An arginine on a strand of the target stood out in the starting complex, where several residues of the nanobody's CDR3 gathered around it. The site continued along that strand and onto a neighbouring helix. The target was a nuclear transport factor 2 family protein from Amycolatopsis. All structures here were computed, and each gain or loss reflects a model's assessment of the interface rather than a measurement.

Target sequence: MAHEELIDLEQQGWQALMATPAAARKFYDSVFDDRVVVLLSDLPPIRARDEALDALCGAVWEEFRLHGLRCVQVSEGTGVVRYSIAATRSALPYSAQVSSVYARRAGGWKLTFHQRTRR

Starting nanobody, numbered sequentially along its chain: QVQLQESGGGLVQAGGSLRLSCAASGRSGSLLTVGWFRQAPGKEREFVAAVRIRGGSTYYADSVKGRFTISRDNAKNTVFLQMNSLKPEDTAVYYCAGIRGITRRFGVEDFDYWGKGTQVTVSS

Backbone model:
Amino acid sequence: MAHEELIDLEQQGWQALMATPAAARKFYDSVFDDRVVVLLSDLPPIRARDEALDALCGAVWEEFRLHGLRCVQVSEGTGVVRYSIAATRSALPYSAQVSSVYARRAGGWKLTFHQRTRR
Amino acid sequence: QVQLQESGGGLVQAGGSLRLSCAASGRSGSLLTVGWFRQAPGKEREFVAAVRIRGGSTYYADSVKGRFTISRDNAKNTVFLQMNSLKPEDTAVYYCAGIRGITRRFGVEDFDYWGKGTQVTVSS
């Protein structure tokens, strides 16, 4: 049950990133935990919420495919979604290993950590 | 992890109709694009139609536009191909295919999950 919900949230994020920058920003603003950390390849960790939104919600993605999609529930209130992604943005290929940590809060599952390790 | 099973194939006379179903099981709720391909004897597997599970956008090969309709049910786990005005040239094994993503191209190499296929035979 939590596995499907967390996988669905992760996929909703990528679909929002394909829609518009405003839709992506709305989605991530709704799911970011107050203390979210975003780690992108070759950059320092992003700990400020507005910087995290700017980093993820830039140019629109054109297509994506998720492989090896796994969800591991570490505890009743904590789950990890892991996968590899192949995607395209600005006509350039992108691939990465992705890990996202969700924690259960009063308002639902919140993204506390998001890491993309570019391949 | 994702299994696709086609059904609804069979023998039909030219001008007739057939409805194919693709039932998805396993972690199938994570499929975002589902499509149909077909392979006639001695020919390469070719794209027929696809639907994006969220939003419902549909895509068709030119050879089937206006005759075939791809759709899905409200249960999210079944995709249909309604085939009308069938021609002998539509005779093929029809395959359901899926991906956990959204692609702009609909080649065989762009889909990750495949069913075993169902035979459609259109007689003259």
């Amino acid at each position: 049950m939590a596995h499907e919900e967390l996988i669905d949230l992760e996929q909703q994020g990528w679909q929002a990133l394909m829609a518009t920058p405003a839709a992506a920003r709305k989605f991530y603003d709704s799911v970011f935990d107050d203390r979210v950390v975003v780690l992108l390849s070759d950059l320092p960790p992003i700990r400020a919420r507005d910087e995290a939104l700017d980093a993820l919600c830039g140019a629109v993605w054109e297509e994506f495919r998720l492989h090896g999609l796994r969800c591991v529930q570490v505890s009743e209130g904590t789950g990890v979604v892991r996968y590899s992604i192949a995607a395209t943005r600005s006509a350039l290929p992108y691939s990465a290993q992705v890990s996202s940590v969700y924690a259960r809060r009063a308002g639902g599952w919140k993204l506390t950590f998001h890491q993309r390790t570019r391949r | 992890q994702v299994q696709l099973q086609e059904s609804g194939g069979g023998l039909v006379q030219a001008g007739g109709s057939l409805r194919l179903s693709c039932a998805a099981s396993g972690r199938s709720g994570s499929l975002l694009t589902v499509g149909w391909f077909r392979q006639a004897p001695g020919k390469e597997r070719e794209f027929v139609a696809a639907v994006r599970i969220r939003g419902g956008s549909t895509y068709y090969a030119d050879s089937v536009k206006g005759r075939f309709t791809i759709s899905r049910d409200n249960a999210k786990n079944t995709v249909f191909l309604q085939m009308n005005s069938l021609k002998p040239e539509d005779t093929a094994v029809y395959y359901c295919a899926g991906i956990r993503g959204i692609t702009r191209r609909f080649g065989v190499e762009d889909f990750d999950y495949w069913g075993k296929g169902t035979q459609v035979t259109v007689s003259s």

The first variant put phenylalanine in place of the nanobody's Arg100, in CDR3, and came out far ahead in the prediction. Both residues made backbone hydrogen bonds with the target's Leu66 and lay against its Leu69. An aromatic ring probably suited these leucines better than a charged side chain did. This variant became the current lead.

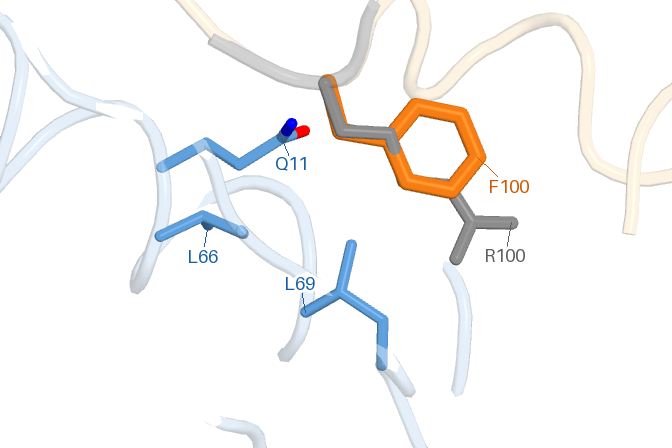
Phenylalanine (orange) in place of Arg100 (gray), with the target's Gln11, Leu66 and Leu69 in blue. These views use one predicted model apiece and draw its polar contacts as dashes; a bond that most other predictions lack is treated as absent in the text.

Next came lysine in place of Ser30 (CDR1), tyrosine in place of Arg54 (CDR2) and glycine in place of Asp112 (CDR3). The predicted effect was strongly negative, and the model could not place the nanobody reliably. Arg54 had formed a salt bridge with the target's Asp8, and Asp112 another with its Arg65. Neither replacement could supply those charges, though no single mutation could be blamed.

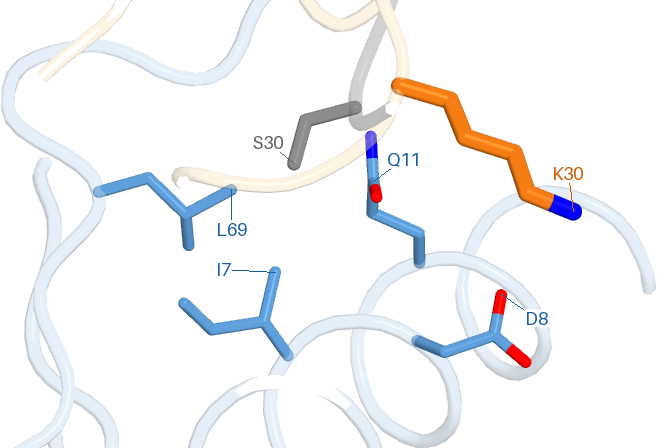
Lysine in place of Ser30, near the target's Ile7, Asp8 and Gln11.

With lysine in place of Arg27 in CDR1, the design came out behind in the prediction. The arginine had only grazed the target's Ile7 and Leu69, and the lysine held no lasting contact. So small a change in contacts hardly explained the loss.

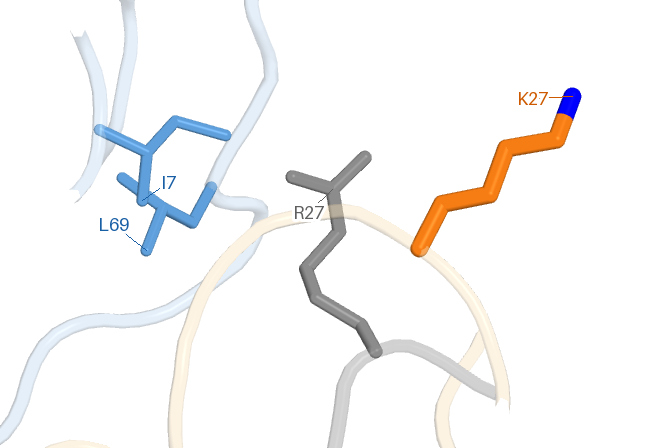
Lysine in place of Arg27, with the target's Ile7 and Leu69.

Asparagine in place of Ile102, in CDR3, had a large negative predicted effect. The isoleucine had rested on the target's Gln15, Met18 and Phe64 while pairing with the Phe64 backbone. No dependable complex emerged for the variant, perhaps because a polar amide covered this largely greasy patch poorly in that binding arrangement.

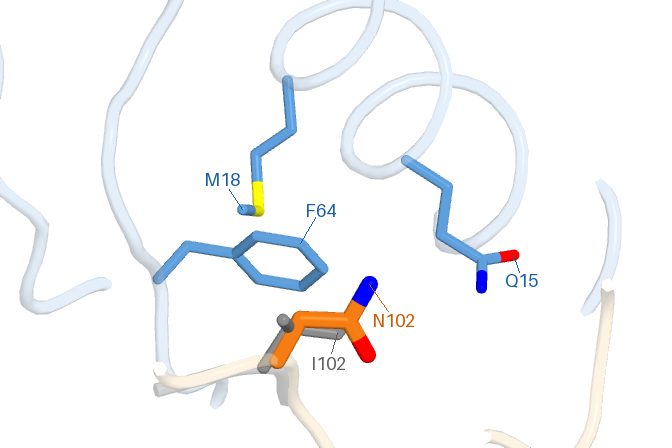
Asparagine in place of Ile102, beside the target's Gln15, Met18 and Phe64.

A CDR3 pair, lysine in place of Arg104 and isoleucine in place of Asp112, came out far behind in the prediction. Lys104 stayed against the target's Glu62 but lost the arginine's salt bridges to Glu62 and Glu63. Ile112 merely leaned on the target's His67, where aspartate had hydrogen-bonded to it and paired with Arg65. Losing charge pairs at both positions was a plausible cause.

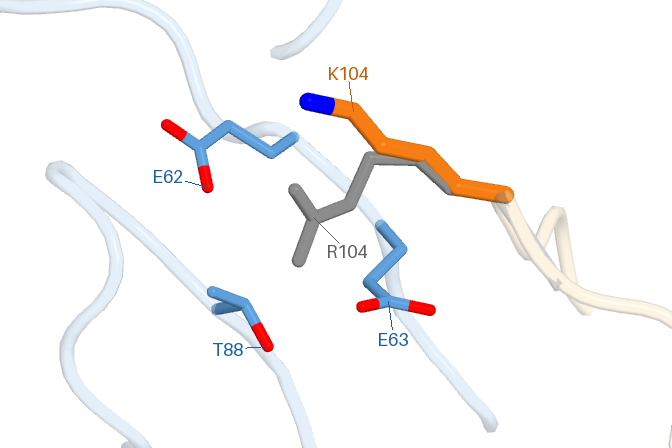
Lysine in place of Arg104, near the target's Glu62 and Glu63.

For threonine in place of Ser28, in CDR1, the predicted effect was negative. The serine had made no consistent contact, whereas the threonine reached the target's Leu69. That added contact left the result unexplained.

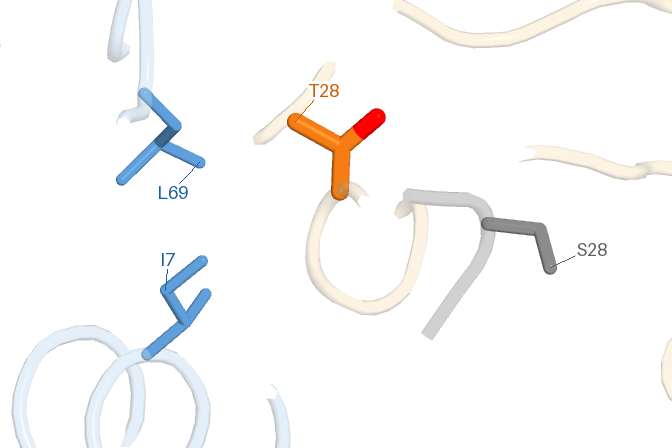
Threonine in place of Ser28 near the target's Ile7 and Leu69, with the old binder laid onto the new pose.

Tyrosine in place of Arg27, together with lysine in place of Ser30, came out behind in the prediction. Lys30 kept the backbone hydrogen bond to the target's Gln11 and added a salt bridge to Asp8, but Tyr27 found no stable partner. The nanobody's Leu32 also left Gln11, and its Thr103 no longer lay against Arg65. The new charge pair apparently did not make up for these losses.

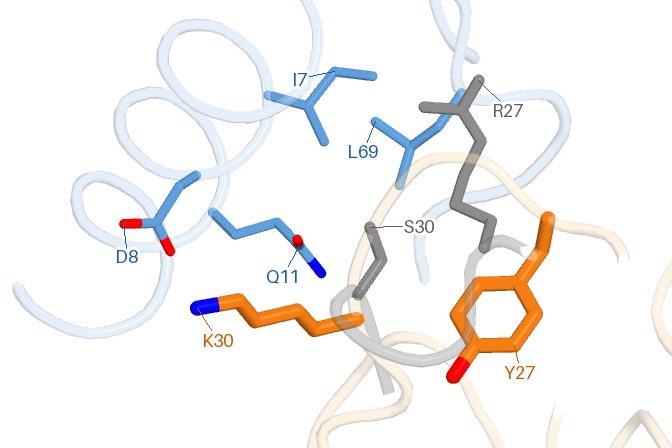
Lysine in place of Ser30 and tyrosine in place of Arg27, with the target's Ile7, Asp8, Gln11 and Leu69.

Another variant combined threonine in place of Ser28, lysine in place of Arg54 and asparagine in place of Ile102. It came out ahead in the prediction, and the nanobody shifted on the target. Lys54 gave up the arginine's contacts with Asp8 and Gln15 to lie against the target's Met18 and hydrogen-bond to its backbone. Asn102 kept the contacts with Met18 and Phe64 and added a hydrogen bond to the target's Glu62 backbone, while Thr28 just brushed Gln11.

Both Thr28 and Asn102 had been unfavorable alone. The shift may have given the asparagine a polar partner it otherwise lacked, but Lys54 was never tried separately, so the credit belonged to the combination. All three mutations passed into the current lead.

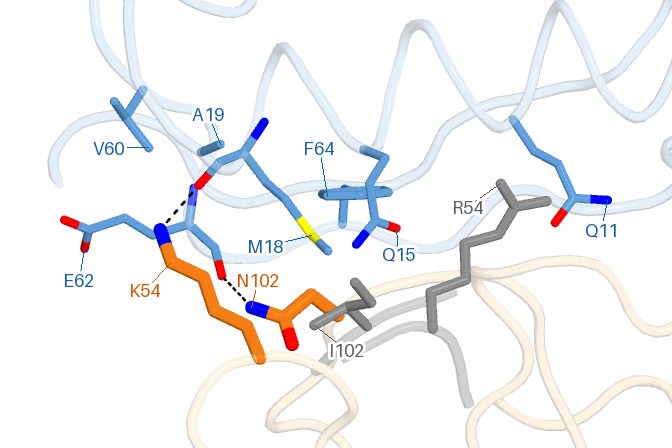
Asparagine in place of Ile102 and lysine in place of Arg54, with the target's Gln15, Met18, Glu62 and Phe64.

On that background, tyrosine in place of Phe100 had a strongly negative predicted effect. The phenylalanine had nestled against the target's Gln11 and Leu69, and with tyrosine the model found no convincing placement. The extra hydroxyl may have been hard to accommodate as the loops then sat.

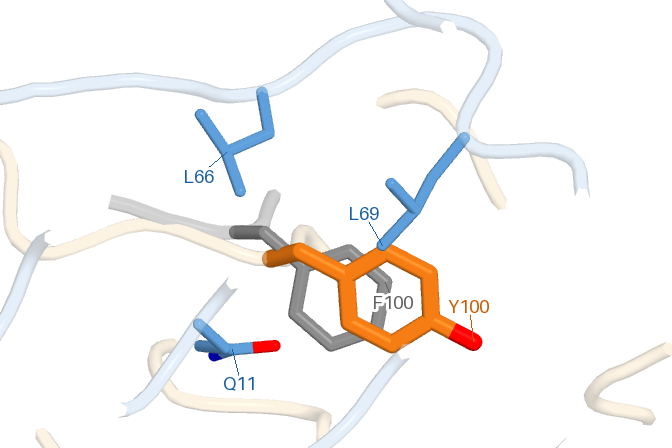
Tyrosine in place of Phe100, beside the target's Gln11, Leu66 and Leu69.

Isoleucine in place of Leu31 (CDR1) with histidine in place of Arg105 (CDR3) came out far behind in the prediction, leaving the complex uncertain. Leu31 had lain along the target's helix at Gln11 and Gln15, with a backbone hydrogen bond to Gln11. Arg105 had rested against the target's Arg65 despite their like charges. Branching closer to the backbone at 31, or a shorter reach at 105, could have spoiled the fit.

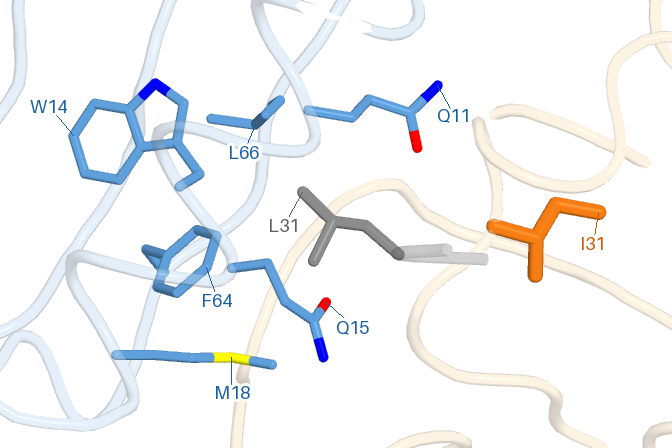
Isoleucine in place of Leu31 near the target's Gln11 and Gln15, with the variant laid onto the earlier design's pose.

The predicted effect of leucine in place of Gly29 (CDR1) plus serine in place of Arg105 was also strongly negative, with no trustworthy complex. Gly29 had sat at the fringe of the target's Gln11, where a bulky residue might have crowded the loop. Serine removed the like charge beside Arg65, but presumably the contact too, since arginines can stack through their flat ends.

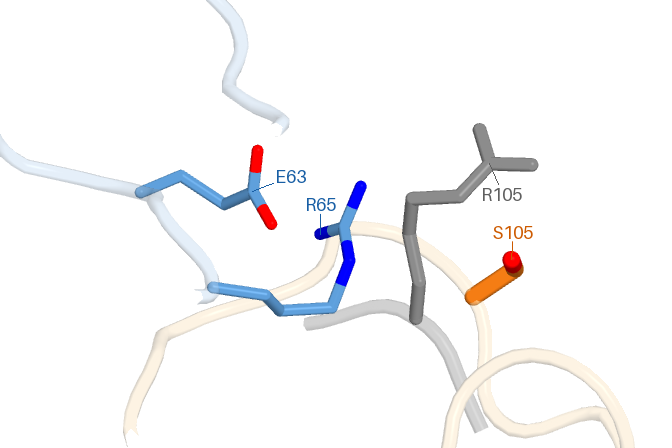
Serine in place of Arg105 near the target's Glu63 and Arg65, with the variant laid onto the earlier design's pose.

Arginine in place of Lys54, tyrosine in place of Phe100 and serine in place of Arg105 together came out far behind in the prediction. The mutations altered residues that had touched the target's Met18, Leu69 and Arg65, and the nanobody's position became uncertain. Tyr100 alone had done as much on this lead, so little could be learned about the other two.

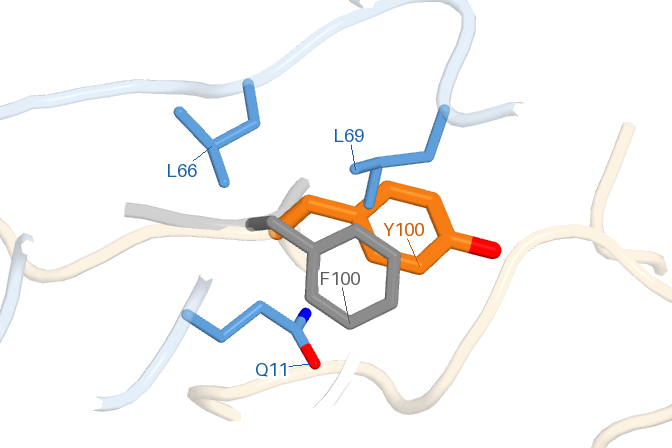
Tyrosine in place of Phe100, with the target's Gln11, Leu66 and Leu69.

Phenylalanine in place of Leu31 had a large negative predicted effect and yielded no reliable complex. Because this mutation stood alone, it suggested that the fit against the target's Gln11 and Gln15 depended on leucine's shape as well as its hydrophobicity.

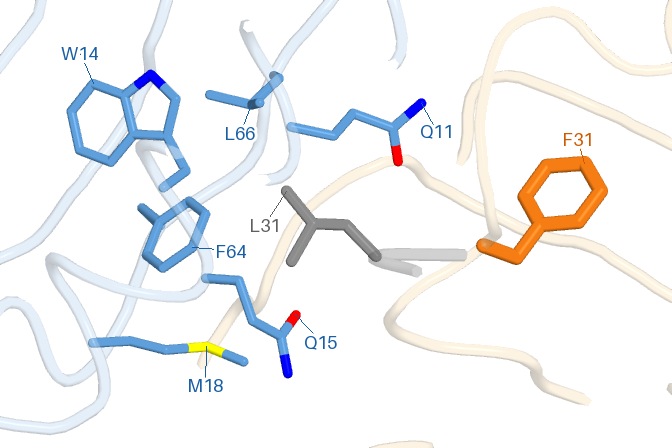
Phenylalanine in place of Leu31 near the target's Gln11 and Gln15, with the variant laid onto the earlier design's pose.

Asparagine in place of Arg52 (CDR2), paired with tyrosine in place of Phe100, came out ahead in the prediction. Arg52 had hydrogen-bonded to the target's Glu62 backbone, whereas Asn52 made no persistent contact. Tyr100 retained the phenylalanine's contacts and added packing against the target's Ile7 and Leu66. The nanobody's Leu31 also reached Ile7, and its Gly101 backbone bonded to Gln11.

Only Asn52 distinguished this variant from the unfavorable one with Tyr100 alone. Releasing the arginine's hold may have let the loops settle around the larger ring. Both mutations were kept in the current lead.

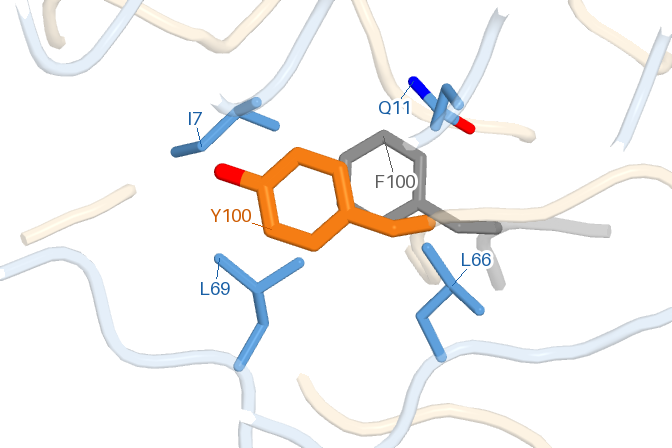
Tyrosine in place of Phe100, among the target's Ile7, Gln11, Leu66 and Leu69.

In CDR3, leucine in place of Ile99, glutamine in place of Glu109 and leucine in place of Asp112 had a strongly negative predicted effect. Ile99 had lain against the target's Arg65 and His67, but Leu99 scarcely reached Arg65. Gln109 lost a marginal contact with His67. Leu112 still touched His67 but could not make the aspartate's hydrogen bonds to it and to the Gly68 backbone. CDR1 traded some helix contacts for others, and the weakened hold around His67 seemed the likelier cause.

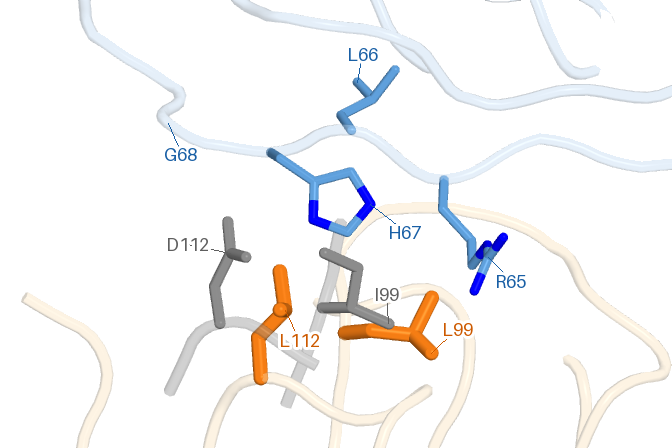
Leucine in place of both Asp112 and Ile99, beside the target's Arg65, Leu66, His67 and Gly68.

The best design overall therefore carried Thr28, Asn52, Lys54, Tyr100 and Asn102. It came out far ahead of the starting nanobody in the prediction, with a confidently modelled interface.

Final sequence: QVQLQESGGGLVQAGGSLRLSCAASGRTGSLLTVGWFRQAPGKEREFVAAVNIKGGSTYYADSVKGRFTISRDNAKNTVFLQMNSLKPEDTAVYYCAGIYGNTRRFGVEDFDYWGKGTQVTVSS

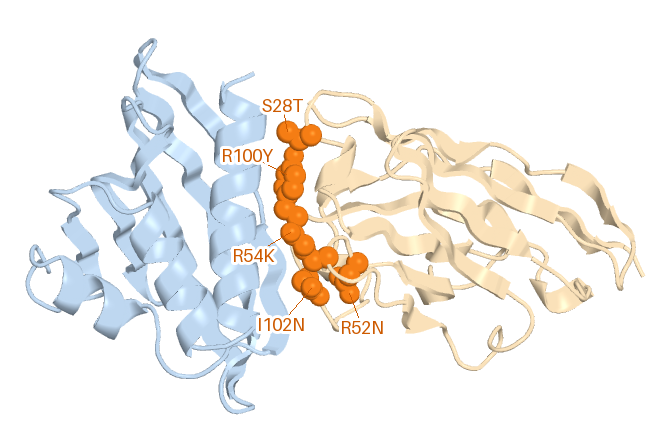
The final complex, with the target in pale blue, the nanobody in pale orange and the side chains that differ from the start as orange spheres.

The predictions favored a CDR3 that paired its backbone with the target's Phe64 and Leu66 and placed an aromatic ring at position 100, against Ile7, Gln11, Leu66 and Leu69. Phenylalanine served there, and tyrosine did only alongside Asn52. Position 102 covered the target's Met18 and Phe64, with isoleucine in the original arrangement or asparagine in company with Thr28 and Lys54. Against the helix, position 31 favored leucine.

Along the strand, the preferred designs kept Arg104 for the target's Glu62, Asp110 and Arg105 beside its Arg65, and Ile99 and Asp112 against its His67. Every variant that replaced Arg104, Arg105 or Asp112 fell far behind in the prediction, though always with other mutations present. The predictions argued against a bulky ring at 31, against replacing Arg27 with lysine, and against stripping charged or hydrogen-bonding partners from the strand. They also cautioned against dismissing a mutation on one background, since three that were unfavorable alone ended up in the best design.